# Fitting a minibinder to the strands of a GIY-YIG domain

An exposed stretch of β-strand poses a mixed chemical problem: its backbone needs hydrogen-bond partners, while its side chains set greasy groups right beside charged ones. Our target, a GIY-YIG domain-containing protein from unclassified Candidatus Bathyarchaeota, offers such a surface to a 63-residue minibinder. Nothing here is measured; the structures and all effects on binding are computed.

Target: MSQPQLRMRQTIGGYTFEGPYMTPDLVPQSPAVYAIVCSDQRNYYLLDVGYSADARRAVKRSPRRRCWEANTRGALMYSFLVDGQLDEAGYRALEKEIRGKYPQVPCGQR

Starting binder: MLTFEAFRRDEDRAILFARQDGGELPSQFELEYELDEEERGRSDEEIRAELERELREFLRRLA

Co-folded model of the target and the binder:
Amino acid sequence: MSQPQLRMRQTIGGYTFEGPYMTPDLVPQSPAVYAIVCSDQRNYYLLDVGYSADARRAVKRSPRRRCWEANTRGALMYSFLVDGQLDEAGYRALEKEIRGKYPQVPCGQR
Amino acid sequence: MLTFEAFRRDEDRAILFARQDGGELPSQFELEYELDEEERGRSDEEIRAELERELREFLRRLA
Repeated sequence: MSQPQLRMRQTIGGYTFEGPYMTPDLVPQSPAVYAIVCSDQRNYYLLDVGYSADARRAVKRSPRRRCWEANTRGALMYSFLVDGQLDEAGYRALEKEIRGKYPQVPCGQR
Repeated sequence: MLTFEAFRRDEDRAILFARQDGGELPSQFELEYELDEEERGRSDEEIRAELERELREFLRRLA
């Protein structure tokens, strides 16, 4: 039978993200905090955290994809967090809070 | 290590709850699956087993 939609959730930095998914096509075309993750079959690793007003476009076209590919331990995966009550400043504060909990993240350094 | 915590189902959908402990990013998973008409006639055990296989396969592909 055709596969119905699977939805997964993942806790990152104490916040519930939807994901991880192996296709960026499931990332919304809306404001979202996104996380780029990978796995070595035993553990998940965080490669990057970001924000965009159009998260799908940002993830698909990111110049940081080269860094993600260089640091991944397996397939790249995408998780995202949407909160309709946040404005842009709220999303950027959330991104900063989450990224601050993972100082060893290899990509997205300023 | 993958641990299956719970399974819940109604007529239209099934949800498998699992977690994977360890590493830098311990994770909890909620796999939600919308049932089609043929699948609504299957037992809870059959649906749960299929979801568990799908999650294991997803994790295996990450290598």

At the outset, the binder's third strand lies along the target's Pro4, Met8 and Arg9. The preceding loop reaches the target's Ile12, Tyr44 and Leu46, and the end of the second helix meets its Met22 and Met77.

## Candidate 1

The binder takes lysine in place of Leu59, tryptophan in place of Arg61 and leucine in place of Ala63. Leu59 grazes the target's Gln41 and Tyr44, Arg61 grazes Met22, and Ala63 rests on Gln41.

Predicted binding is on par with the starting design, which we keep. Leu63 reaches the target's Tyr44, but the binder's Phe29 and Leu62 lose it, and neither Lys59 nor Trp61 finds a steady partner. Gains and losses may cancel.

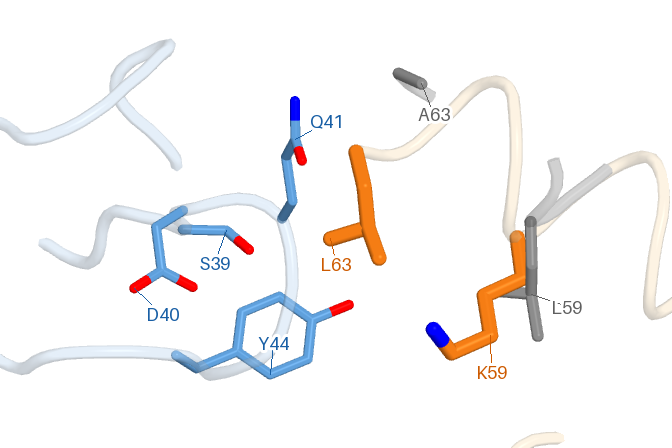
Leucine in place of Ala63 and lysine in place of Leu59 near the target's Gln41 and Tyr44, with the old binder overlaid on the new pose; old side chains are gray, new ones orange and target residues blue. In every panel, a dashed line is a polar contact in that particular model; the text follows the consensus of the predictions, so the two can differ.

## Candidate 2

Next come alanine in place of Phe58, which lies against the target's Met8, and tyrosine in place of Leu62, which contacts Met22, Tyr44 and Met77.

The binder is predicted to hold on far more tightly, and this becomes the best design so far. Tyr62 sits among the target's Met8, Met22 and Met77, while Ala58 only brushes Leu6. The binder's Leu31 and Glu34 also pick up the target's Pro4 and Ser2. Removing one ring may make room for another, or let the strand settle, but we cannot credit either mutation alone.

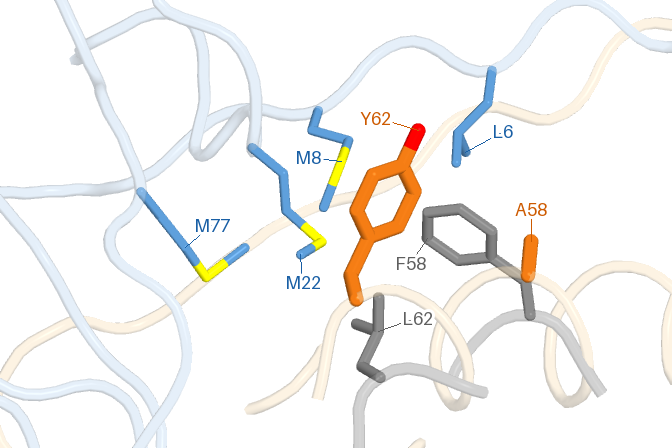
Tyrosine in place of Leu62 and alanine in place of Phe58 by the target's Leu6, Met8, Met22 and Met77, with the old binder overlaid.

## Candidate 3

The third strand takes leucine in place of Tyr33 and arginine in place of Glu34. Tyr33 touches the target's Pro4, and the backbone of Glu34 hydrogen-bonds to Ser2.

The pair improves predicted binding and is carried forward. Leu33 covers both Ser2 and Pro4, Arg34 keeps the backbone bond, and the binder's Leu51 and Glu54 close in on Pro4. Perhaps the smaller leucine lets the helix approach, though the two mutations are not separated.

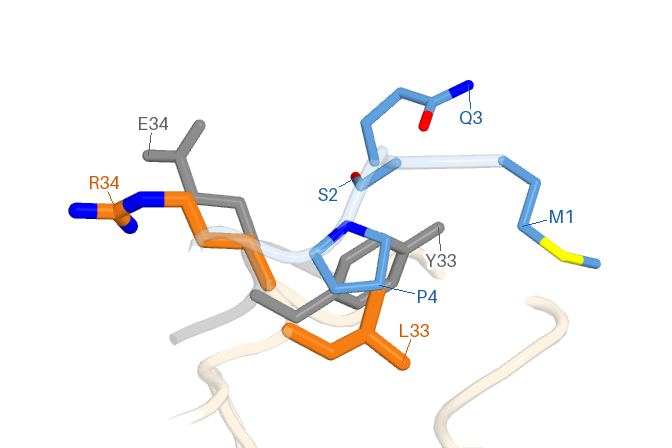
Leucine in place of Tyr33 and arginine in place of Glu34 beside the target's Met1 to Pro4.

## Candidate 4

Here we have proline in place of Ser27, a loop residue that hydrogen-bonds to the target's Gln10 and leans on Tyr44.

Binding is predicted to be tighter than in the best design so far, so the proline stays. Its ring lies against the target's Met8 and Tyr44. The binder's Leu25 backbone takes over bonding to Gln10, and Glu24 gains backbone bonds to Asn43 and Tyr44, although a backbone bond to Thr11 goes. Proline probably stiffens the loop in a useful shape while adding nonpolar surface.

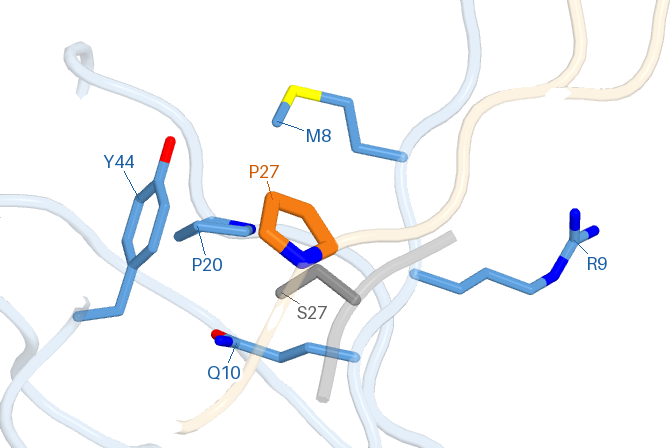
Proline in place of Ser27 among the target's Met8, Gln10 and Tyr44.

## Candidate 5

The binder now ends with isoleucine in place of Ala63, which by this stage hardly reaches the target's Gln41.

The modelled grip is about the same, and the mutation is not kept. Ile63 finds no lasting contact, so the extra bulk probably faces solvent.

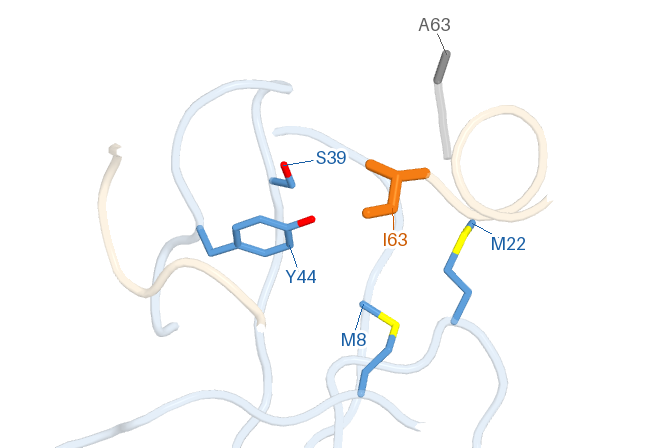
Isoleucine in place of Ala63 with the target's Met22, Ser39 and Tyr44, the old binder overlaid.

## Candidate 6

The second helix takes leucine in place of Glu54, which lies against the target's Pro4.

This has no clear effect on predicted binding, and glutamate stays. Leu54 makes the same contact, suggesting that glutamate's methylene groups already supply enough nonpolar surface.

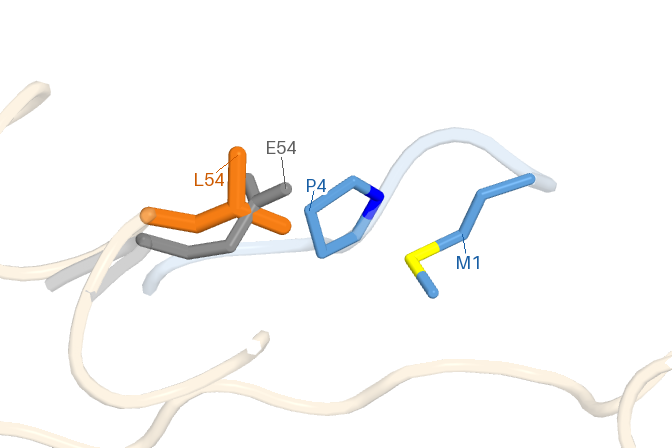
Leucine in place of Glu54 beside the target's Met1 and Pro4.

## Candidate 7

Now we have glutamate in place of Asp36, a loop residue skimming the target's Met1 and Ser2.

The binder is expected to be on par with the best design so far, which stands. Glu36 merely skims Ser2; one more methylene apparently matters little at this rim.

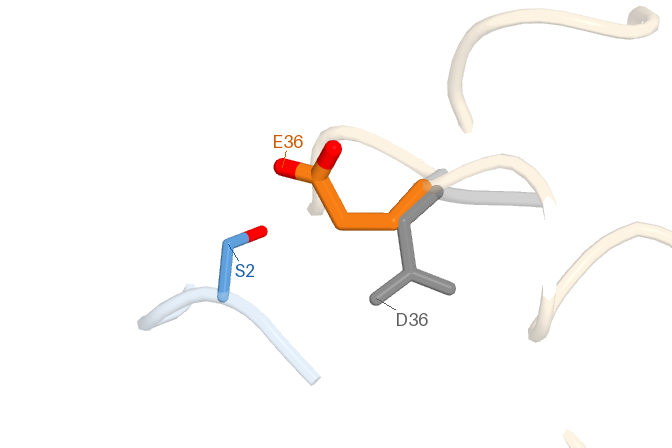
Glutamate in place of Asp36 near the target's Ser2, with the old binder overlaid.

## Candidate 8

This candidate has proline in place of Tyr62, which contacts the target's Met8, Met22 and Met77 and hydrogen-bonds to the backbone of Pro20.

The binder is predicted to hold on about as tightly, and tyrosine is retained. Yet Pro62 makes no steady contact with the target. The contacts do not explain this result, which cautions against crediting Tyr62 for the gain in candidate 2.

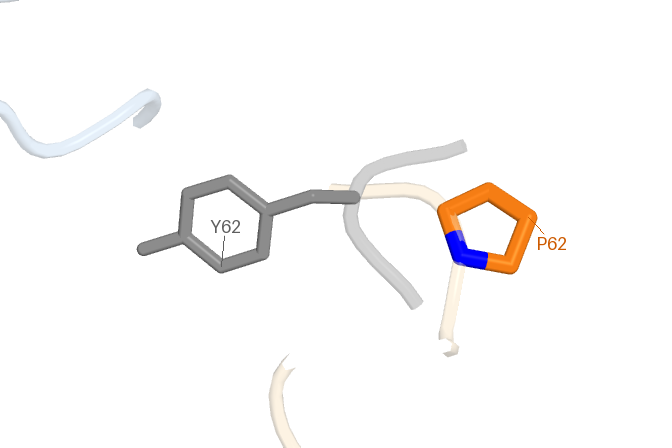
Proline in place of Tyr62, with the old binder overlaid and no target residue close enough to draw.

## Candidate 9

The binder takes isoleucine in place of Leu33 and phenylalanine in place of Leu51. Both leucines touch the target's Pro4, and Leu33 also touches Ser2.

The pair greatly weakens predicted binding and is dropped. Ile33 keeps its contacts, but Phe51 leaves Pro4. The ring may not fit between helix and strand, though isoleucine's branching could also contribute.

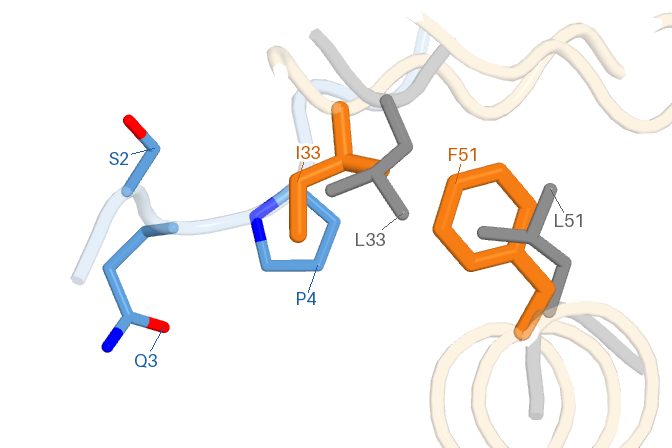
Isoleucine in place of Leu33 and phenylalanine in place of Leu51 by the target's Ser2, Gln3 and Pro4.

## Candidate 10

Next is tyrosine in place of Leu25, which nestles among the target's Ile12, Tyr44 and Leu46 while its backbone bonds to Gln10.

Predicted binding is far looser, so leucine stays. Tyr25 keeps those contacts and even adds the target's Tyr102, but the neighboring Glu24 loses its backbone bonds to Asn43 and Tyr44. The larger ring probably pushes the loop out of position.

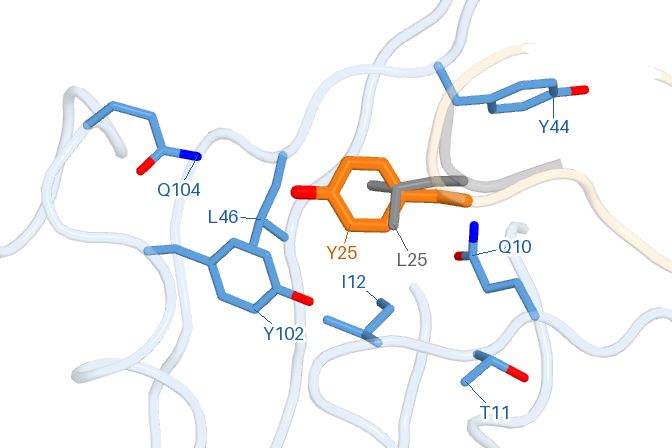
Tyrosine in place of Leu25 among the target's Ile12, Tyr44, Leu46 and Tyr102.

## Candidate 11

Here we have glycine in place of Glu30 and isoleucine in place of Leu51. Glu30 pairs backbones with the target's Arg7 and forms a salt bridge with Arg9, while Leu51 rests on Pro4.

The predicted hold is far looser, and both mutations are discarded. No reliable bound arrangement emerges, so we cannot read new contacts. Glycine may loosen the strand, and β-branched isoleucine may suit the helix poorly; either could be responsible.

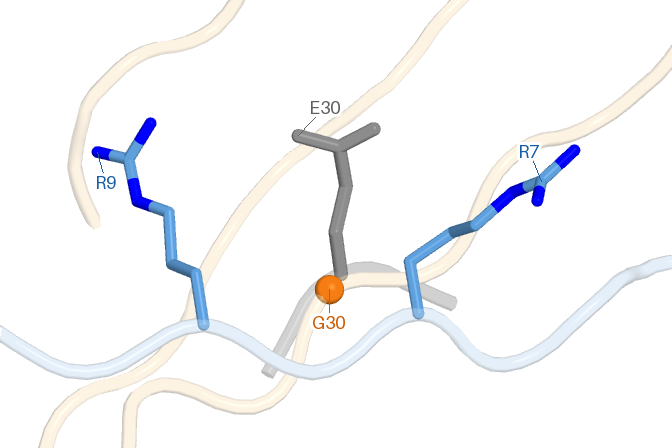
Glycine in place of Glu30 with the target's Arg7 and Arg9.

## Candidate 12

The second helix takes glutamine in place of Arg61, which only grazes the target's Met22.

This leaves predicted binding essentially unchanged, and arginine stays. Gln61 is just as peripheral, so the charge here seems unimportant.

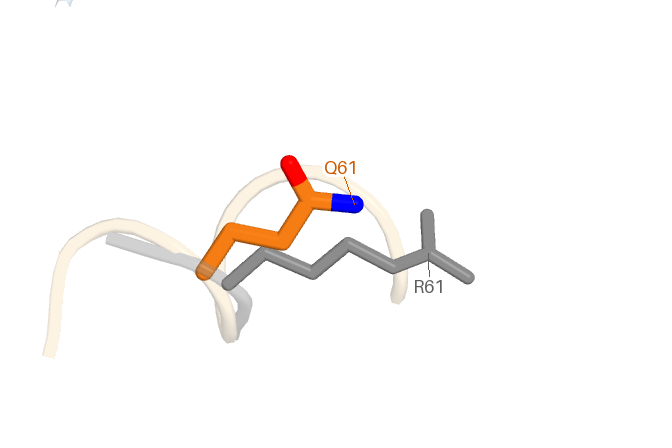
Glutamine in place of Arg61, with no target residue close enough to draw.

## Candidate 13

This candidate has alanine in place of Leu25, the loop residue seated against the target's Ile12, Tyr44 and Leu46.

Binding is expected to be far looser than in the best design so far, which stands. Ala25 keeps the backbone bond to Gln10 but covers only Ile12, and the binder's Pro27 slips off the target's Met8. Since tyrosine also fares badly, this pocket seems to select for leucine's size and shape.

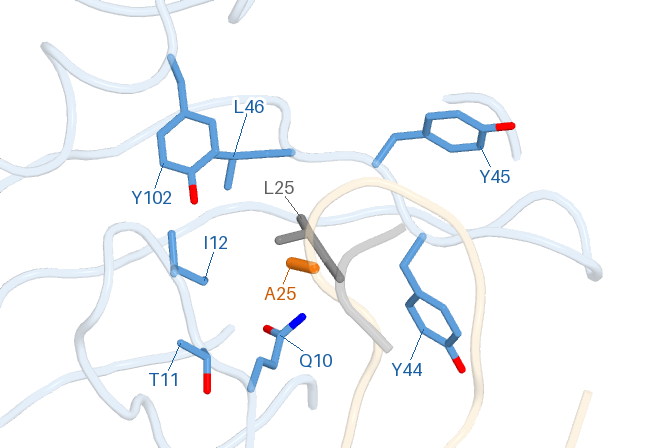
Alanine in place of Leu25 beside the target's Ile12, Tyr44 and Leu46.

## Candidate 14

Now comes isoleucine in place of Leu55, a helix residue in slight contact with the target's Leu6.

The binder is predicted to hold on more loosely, so leucine stays. Ile55 has no steady target contact, and the binder's Glu54 leaves the target's Pro4. Branching near the backbone may shift the helix.

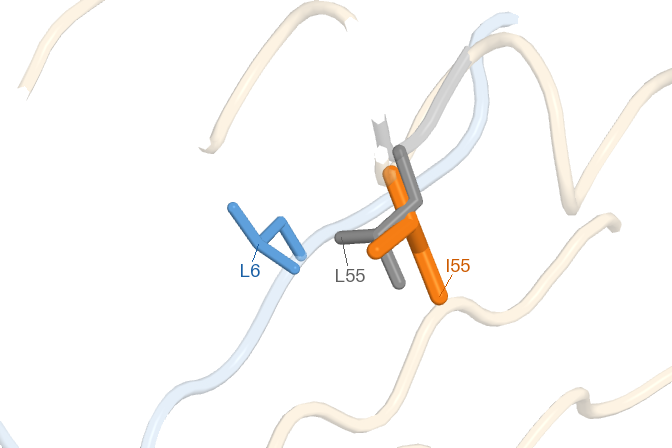
Isoleucine in place of Leu55 near the target's Leu6.

## Candidate 15

The third strand takes aspartate in place of Glu30, the partner of the target's Arg7 backbone and Arg9 side chain.

The mutation makes no clear difference to predicted binding and is not kept. Asp30 preserves both interactions, so the shorter side chain apparently reaches far enough.

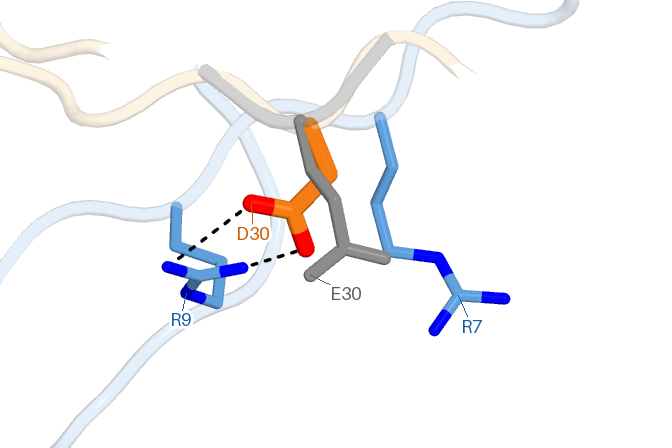
Aspartate in place of Glu30 facing the target's Arg7 and Arg9.

## Candidate 16

The binder takes arginine in place of Glu30, valine in place of Glu54 and phenylalanine in place of Tyr62. Glu30 engages the target's Arg7 and Arg9, Glu54 touches Pro4, and Tyr62 lies among the three methionines, bonded to the Pro20 backbone.

Predicted binding is tighter, and all three are kept. Arg30 loses the salt bridge but preserves backbone pairing, and Val54 stays on Pro4. Phe62 keeps the methionines, adds Tyr44 and gains a backbone bond to Ala75, while the binder's Leu55 settles onto the target's Leu6. Better nonpolar packing may explain the gain, but no single mutation can claim it.

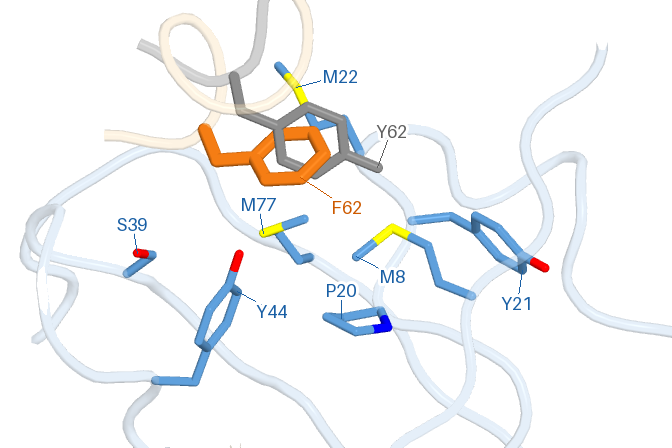
Phenylalanine in place of Tyr62 among the target's Met8, Met22, Tyr44 and Met77.

## What the target wants

Candidate 16, which also carries the mutations of candidates 2, 3 and 4, is the best overall and is predicted to bind far better than the starting design.

Final binder: MLTFEAFRRDEDRAILFARQDGGELPPQFRLELRLDEEERGRSDEEIRAELERVLREALRRFA

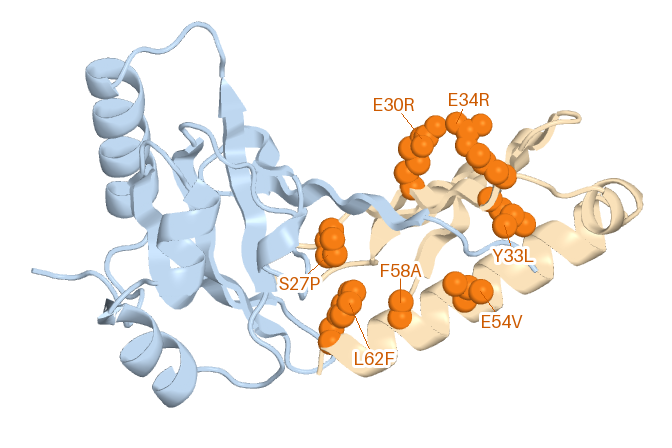
The final complex, with the target pale blue, the binder pale orange and side chains that differ from the start as orange spheres.

The predictions favor a binder strand whose residues 28, 30 and 32 pair backbones with the target's Arg9, Arg7 and Gln5. The salt bridge at binder position 30 appears dispensable, though glycine there is suspect. In the preceding loop, they favor leucine at 25, filling the pocket of the target's Ile12, Tyr44 and Leu46, and proline at 27 against Met8 and Tyr44.

Around the target's Pro4 and Leu6, the favored arrangement is leucine at binder positions 31, 33, 51 and 55, with more latitude at 54. An aromatic ring at 62, alongside alanine at 58, suits the target's methionine patch, although the neutral result with proline leaves its contribution uncertain. Binder positions 36, 61 and 63 tolerate the changes tried.

The predictions argue against a much larger or smaller side chain at 25, against isoleucine at 55 and, less certainly, against replacing Leu51.